The target is a PaaI family thioesterase from Microscillaceae.

Target sequence: MQDFKKWNLDTFYQWAGLEIVEFRPGYTKILLHVEAHHRGGGGTNAINGGIVAYLFDGLLGACAVSVWDEDTIGQLTVALNIQYLGMLVAEKQVMGEAKVVKKGKSTIFLEGWVYDETGTLCVNCNGIFRLRQKKKQAE

Starting nanobody, numbered sequentially along its chain: DVQLVESGGGVVQPGGSLRLSCVASGYSVSFLIVGWYRQAPGKEREKVAHINPSLLTKYADSAKGRFTISRDESKNTVYLQMNSLRPEDTAAYYCRAKYIFSEVYYWGQGTLVTVSS

Modelled complex:
């Protein structure tokens, strides 16, 4: 039983077409299940660049959550720096993976990669997330 | 709301072992950050270990190498395996959890561990 799959019931993930398929400390793998509204970049059948941006926010965001500690209560996206290396053409699904590069006290630095259905790297990203921490109580 | 029930405490000789259990209800442990804490008489409560939804673990210095925190999703339970117990490990042990996207913490009632001959 893959308990992290229950995260895929989140309203944002269901609306966005995102499915977490691997979730472990400092690493996340995600699928985008392609539908018509994901397409249309520049009059082509390619995945729209803005869709790739929200894919990375979900992907890197989940990866950041994988390294939360006992008092972390939230996070905010600070930066997504996206390099569109090639056209992302996919009929059914797109795969992305992310890893934590560095975790500071309140800041997480991540990298992410998005591939087409043939496994070709099409887009990469560097991301920065800021953590919200709860004030410590009697510990 | 999350409810936590600890068990597995008892009296043990120095060098012995115990396994504590924290059974959760209300949420799957796969969405909880769960920690073990302890409080010896006359002392402040201190963290022992925690485990997050991705199975990332962290330990207090006093626990490293002797204690292991783990999770069994099928029983909705978090364990603390305590080995090589010492008299200074004598304390009430408490489980604490929060839903990962919440600011609210829940505590169990505690279970007593006594390490003495």

All structures and binding changes described here are computed predictions, not laboratory observations.

What does S54W do together with R96K, that is, S54->W/R96->K? In the binder's CDR2, S54 rests against target F23, R24, P25 and S66, while R96 in CDR3 hydrogen-bonds to the backbone of target E70 and pairs with D71. Predicted affinity decreases sharply, so the starting sequence remains the working design. No reliable pose emerges. Tryptophan may be too large for this spot, and lysine may not reproduce arginine's hydrogen bonds.

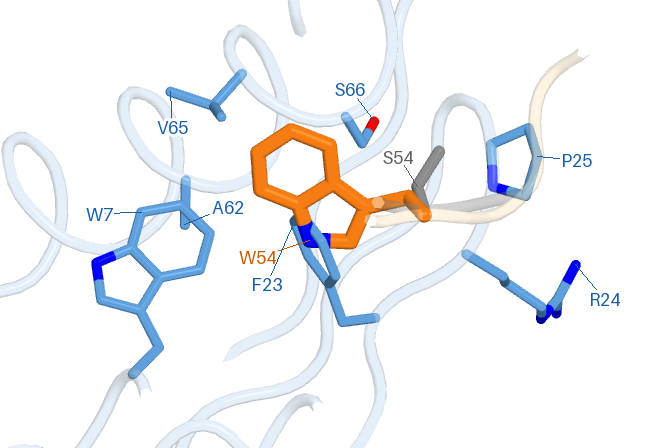
S54->W laid onto the earlier design's pose near target F23, R24, P25 and S66, with the old side chain gray, the new one orange and target residues blue. Each close-up shows one of several predicted models, with close polar atoms joined by dashes; the text follows the consensus of the predictions, so the two can differ.

How does S54->A/Y105->F fare? Binder S54 hydrogen-bonds to the backbone of target S66, and Y105 in CDR3 does the same with target E70 while leaning on K134. The pair comes out ahead in the prediction and enters the working design. Both hydrogen bonds disappear, but A54 keeps serine's packing and F105 touches target I73 as well as K134. The hydroxyls may have contributed too little to repay their removal from water, though neither substitution is tested alone.

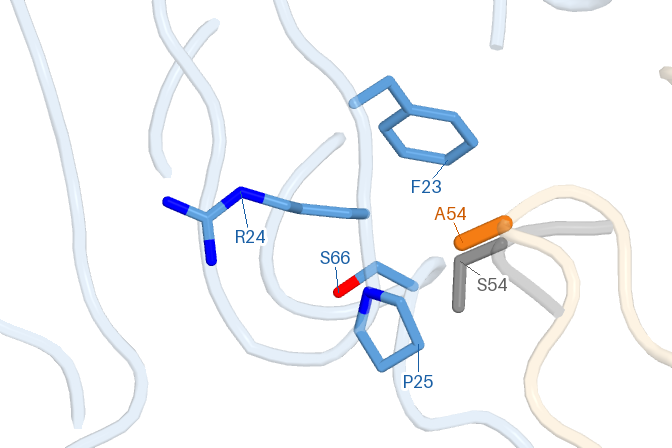
S54->A beside target F23, R24, P25 and S66.

What follows from F31->Y/R96->N/I100->L? Binder F31 in CDR1 lies against target K6 and W7, R96 holds target E70 and D71, and I100 in CDR3 meets target W7, V65 and W68. The modelled interaction gets weaker, and the substitutions are dropped. Y31 adds a hydrogen bond to the backbone of target D3, but N96 has no lasting partner and L100 misses V65. Those losses probably outweigh the gain.

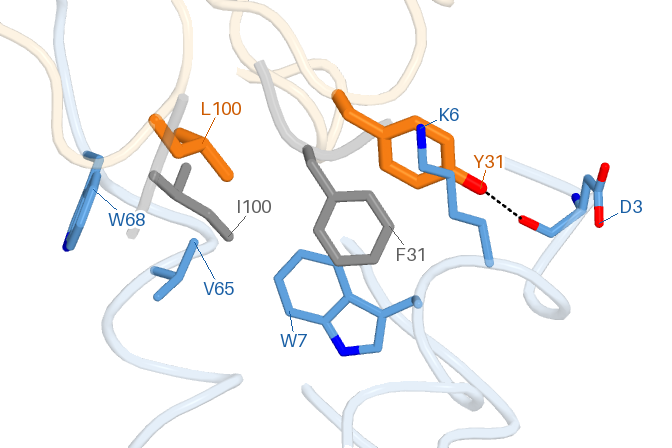
I100->L and F31->Y with target D3, K6, W7, V65 and W68.

And F31->S/I100->A? Both binder residues touch target W7, with F31 also reaching K6 and I100 reaching V65 and W68. This variant falls far behind the working design in the prediction. It cannot be placed with confidence, but such small side chains would plausibly leave the target's hydrophobic patch uncovered.

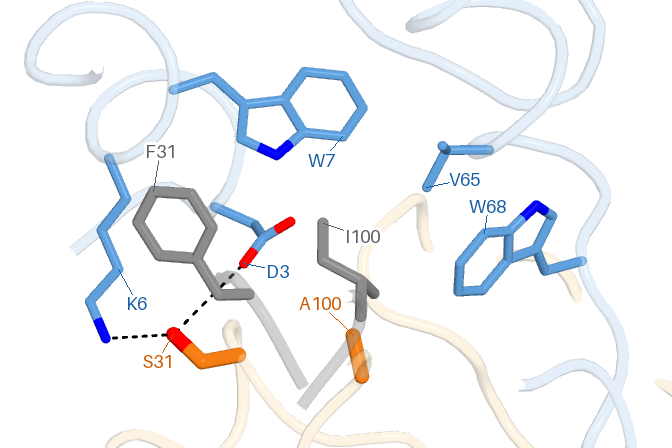
I100->A and F31->S near target K6, W7, V65 and W68.

What happens with L55->A/L56->I in CDR2? Binder L55 only grazes target D3 and P25, whereas L56 sits against P25 and V67. There is a large decrease in predicted affinity, and both leucines stay. With no dependable pose, the cause is uncertain. Isoleucine branches closer to the backbone and may fit poorly, or L55 may help shape the loop.

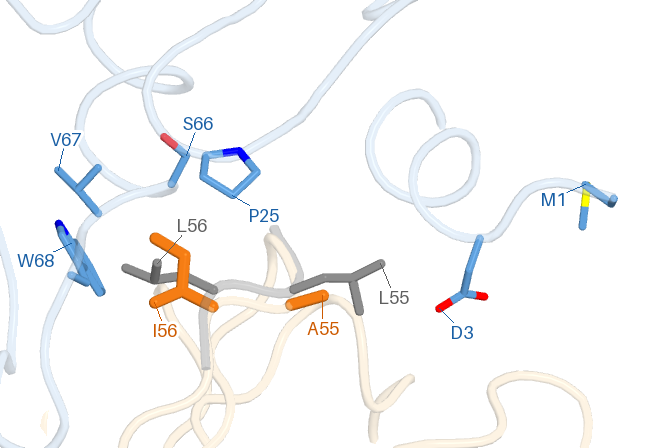
L56->I and L55->A near target D3, P25 and V67.

Where does I100->V/F105->N lead? Binder I100 covers target W7, V65 and W68, and F105 lies along target I73 and K134. The modelled interaction gets much weaker, leaving the working design unchanged. No trustworthy arrangement is found. Both substitutions remove nonpolar surface, which may loosen CDR3 in separate places at once.

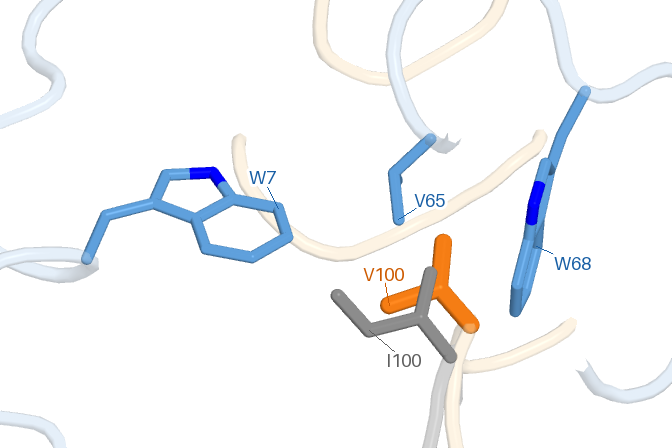
I100->V with target W7, V65 and W68.

What if the pairing is I100->V/E103->M? Besides I100 on the hydrophobic patch, this changes binder E103 in CDR3, which touches target I73 and forms a salt bridge with R132. The variant comes out behind in the prediction and is set aside. V100 loses target V65, and M103 merely brushes I73 and R132, so either could be responsible. The setback is smaller than in the previous trial, suggesting that F105->N adds to the damage there.

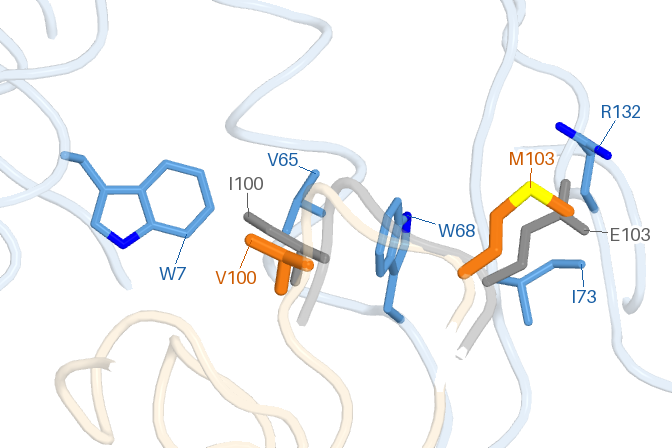
I100->V and E103->M with target W7, V65, W68, I73 and R132.

How does the interface respond to A54->T/L55->P? Binder A54 nestles against target F23, R24, P25 and S66, while L55 skims D3 and P25. Predicted affinity decreases greatly, and neither substitution is kept. T54 hydrogen-bonds to the backbone of target S66 but loses F23, and P55 hardly reaches P25. A branched side chain next to a rigid proline may distort the fit of CDR2.

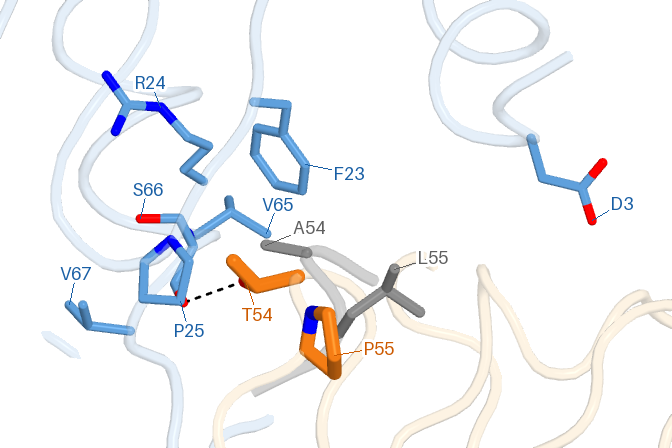
A54->T and L55->P near target D3, F23, R24, P25 and S66.

What about S30->G/F31->L in CDR1? Binder S30 touches target D3 and hydrogen-bonds to D3 and W7, while F31 rests on K6 and W7. The modelled interaction gets stronger, and both substitutions join the working design. G30 bonds to target D3 through its backbone, and L31 retains K6 and W7. Elsewhere, binder S28 gains a hydrogen bond to D3 and binder F101 settles against W7. Less bulk may let the loop seat more comfortably while staying hydrophobic at position 31.

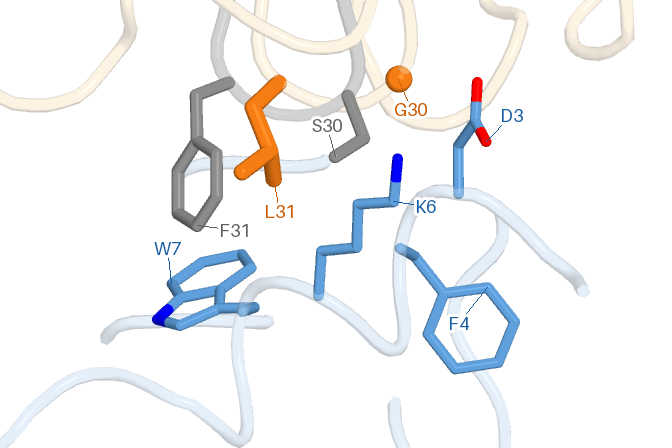
F31->L and S30->G with target D3, F4, K6 and W7.

What is the effect of F101->Y/E103->D in CDR3? Binder F101 contacts target W7, and E103 contacts target I73 and pairs with R132. In the prediction this trial comes out behind, so the working design stands. Y101 adds a hydrogen bond to W7, but D103 loses the salt bridge and binder I100 slips off target V65. The new bond apparently does not make up for these changes.

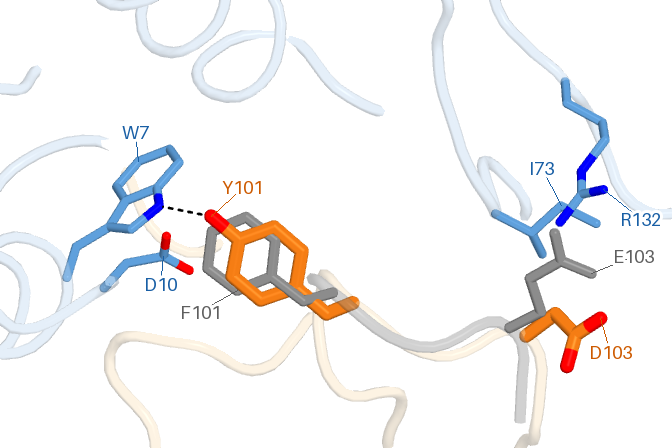
F101->Y and E103->D with target W7, D10, I73 and R132.

How does L56->Q/R96->S turn out? Binder L56 lies on target P25 and V67, and R96 engages target E70 and D71. Predicted affinity decreases steeply, and the pair is discarded. The pose is too uncertain to read. Glutamine probably suits the nonpolar surface poorly, and serine has neither the reach nor the charge to replace arginine.

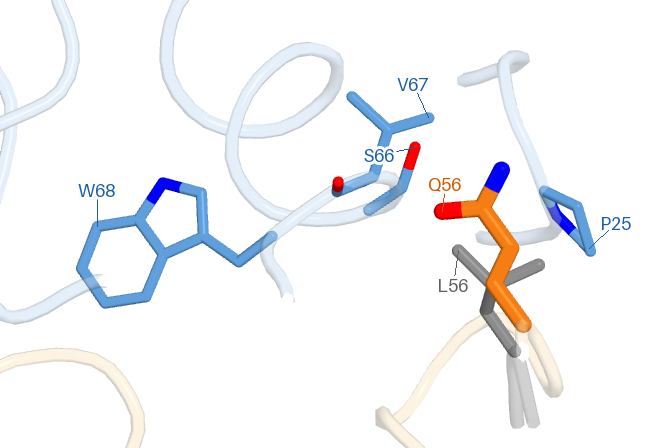
L56->Q near target P25, S66, V67 and W68.

What comes of R96->K/F105->W? Binder R96 bonds to the backbone of target E70 and the side chain of D71, while F105 rests on target I73 and K134. The variant lands far behind in the prediction and is not carried forward. K96 finds no stable contact despite its charge, and W105 lies against target E70 instead. Arginine's longer, forked side chain may be what this acidic loop needs, although the bulky tryptophan could also upset the fit.

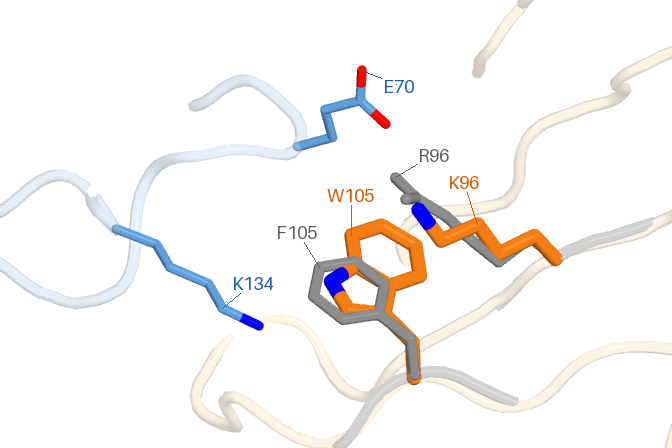
F105->W and R96->K with target E70 and K134, the old binder laid onto the new pose.

What does G30->A/A54->G bring? The backbone of binder G30 hydrogen-bonds to target D3, and A54 meets target F23, R24, P25 and S66. The modelled interaction becomes far weaker, so the working design is retained. A30 touches D3 without that bond, and G54 scarcely contacts the surface alanine covers. A methyl group may fill useful space at position 54 yet disturb the loop at position 30.

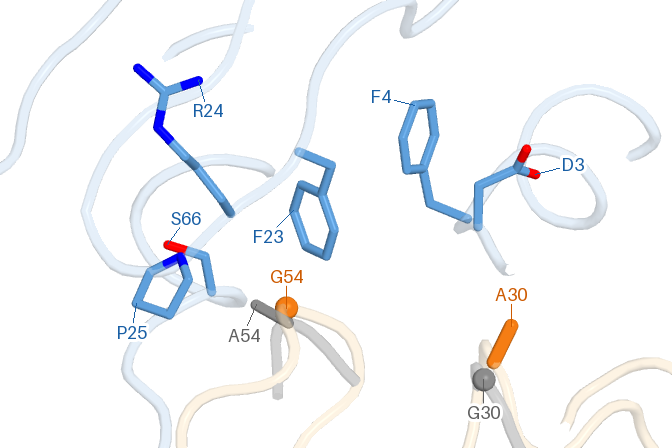
A54->G and G30->A with target D3, F23, R24, P25 and S66.

How does L31->Y/F101->L compare? Binder L31 sits against target K6 and W7, and F101 also touches W7. Predicted affinity decreases, and both substitutions are left out. Y31 keeps its packing and adds hydrogen bonds to the target backbone at K6 and W7, but L101 leaves W7 and only grazes D10. Losing the ring at position 101 is a plausible cause, though tyrosine at 31 may carry its own cost.

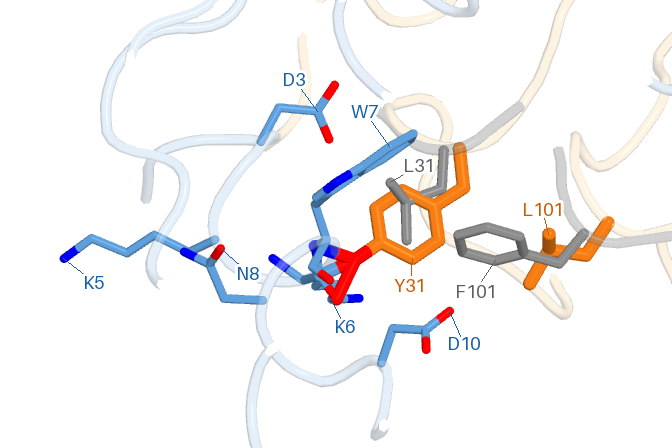
L31->Y and F101->L with target K6, W7 and D10.

And what of G30->D/F105->A? Binder G30 makes its backbone bond to target D3, and F105 covers target I73 and K134. The prediction puts this variant far behind, and the working design carries on. D30 touches target K6 instead, A105 has no consistent contact, and binder R96 switches its salt bridge from target D71 to E70. Removing the ring probably costs packing, and an acid close to target D3 may be unfavorable too.

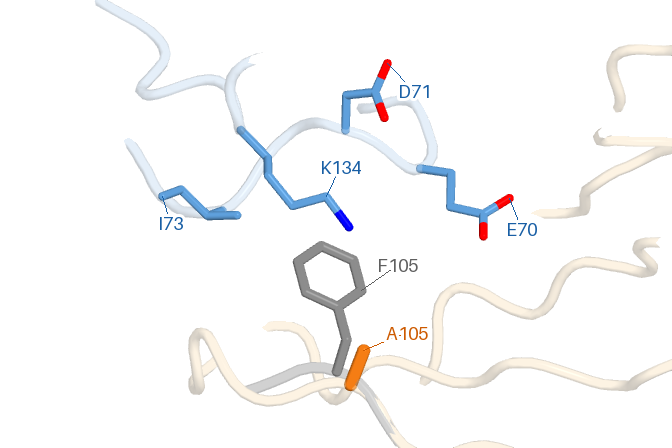
F105->A near target E70, D71, I73 and K134.

What results from S28->P/K98->H/E103->D? Binder S28 in CDR1 hydrogen-bonds to target D3, K98 in CDR3 lies along target T72 and I73, and E103 touches I73 and pairs with target R132. Predicted affinity increases, making this the working design. P28 fits against target D3 and K6, H98 hydrogen-bonds to the backbone of T72, and binder F101 trades target W7 for V65. D103 again keeps I73 without the salt bridge, so that bridge seems dispensable here. Proline's packing or histidine's bond may explain the gain, but their contributions cannot be separated.

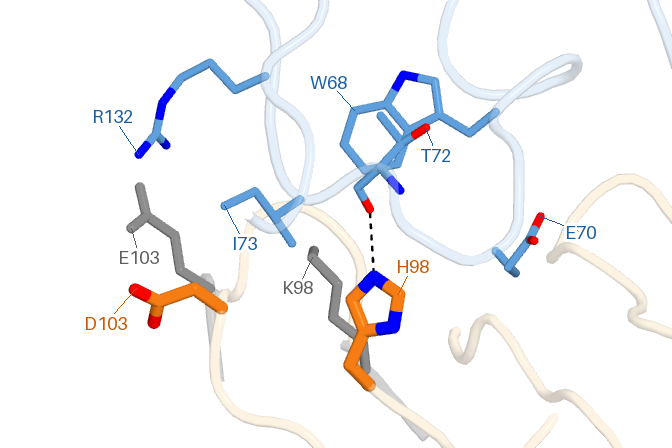
K98->H and E103->D with target W68, E70, T72, I73 and R132.

Which design is best overall? It is this last one, which carries S28->P/S30->G/F31->L/S54->A/K98->H/E103->D/Y105->F and comes out far ahead of the start in the prediction.

Final sequence: DVQLVESGGGVVQPGGSLRLSCVASGYPVGLLIVGWYRQAPGKEREKVAHINPALLTKYADSAKGRFTISRDESKNTVYLQMNSLRPEDTAAYYCRAHYIFSDVFYWGQGTLVTVSS

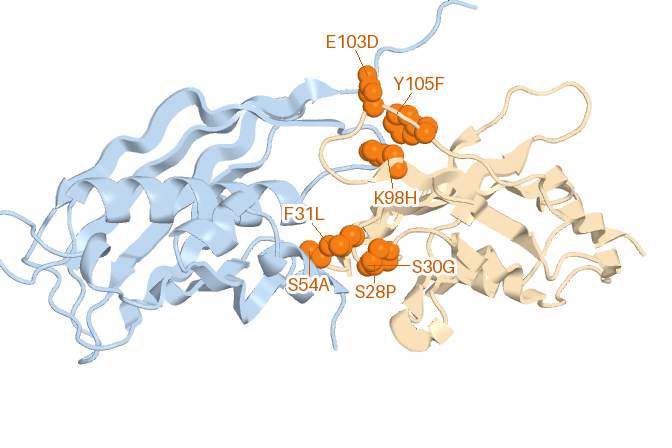
The whole final complex, with the target pale blue, the binder pale orange and side chains that differ from the start as orange spheres.

What does this target want from a binder? The predictions favor closely fitted hydrophobic side chains around a polar grip on the target's acidic D69, E70 and D71. On the binder, that means isoleucine at 100 for target W7, V65 and W68, phenylalanine beside it at 101, phenylalanine at 105 for target I73 and K134, and leucine at 56 for target P25 and V67. Binder R96 supplies the polar grip along with K47, H50 and K58, which are never varied. Alanine suits position 54, and the favored binder also combines P28, G30 and L31 near target D3 with H98 at target T72.

Because substitutions always come in groups, the warnings for single positions are inferences. The predictions disfavor replacing binder R96, even with lysine, reshaping I100 or L56, putting glycine, threonine or tryptophan at 54, alanine or aspartate at 30, or serine or tyrosine at 31, and making 105 much smaller or larger. They also tend to favor preserved packing over an extra hydrogen bond.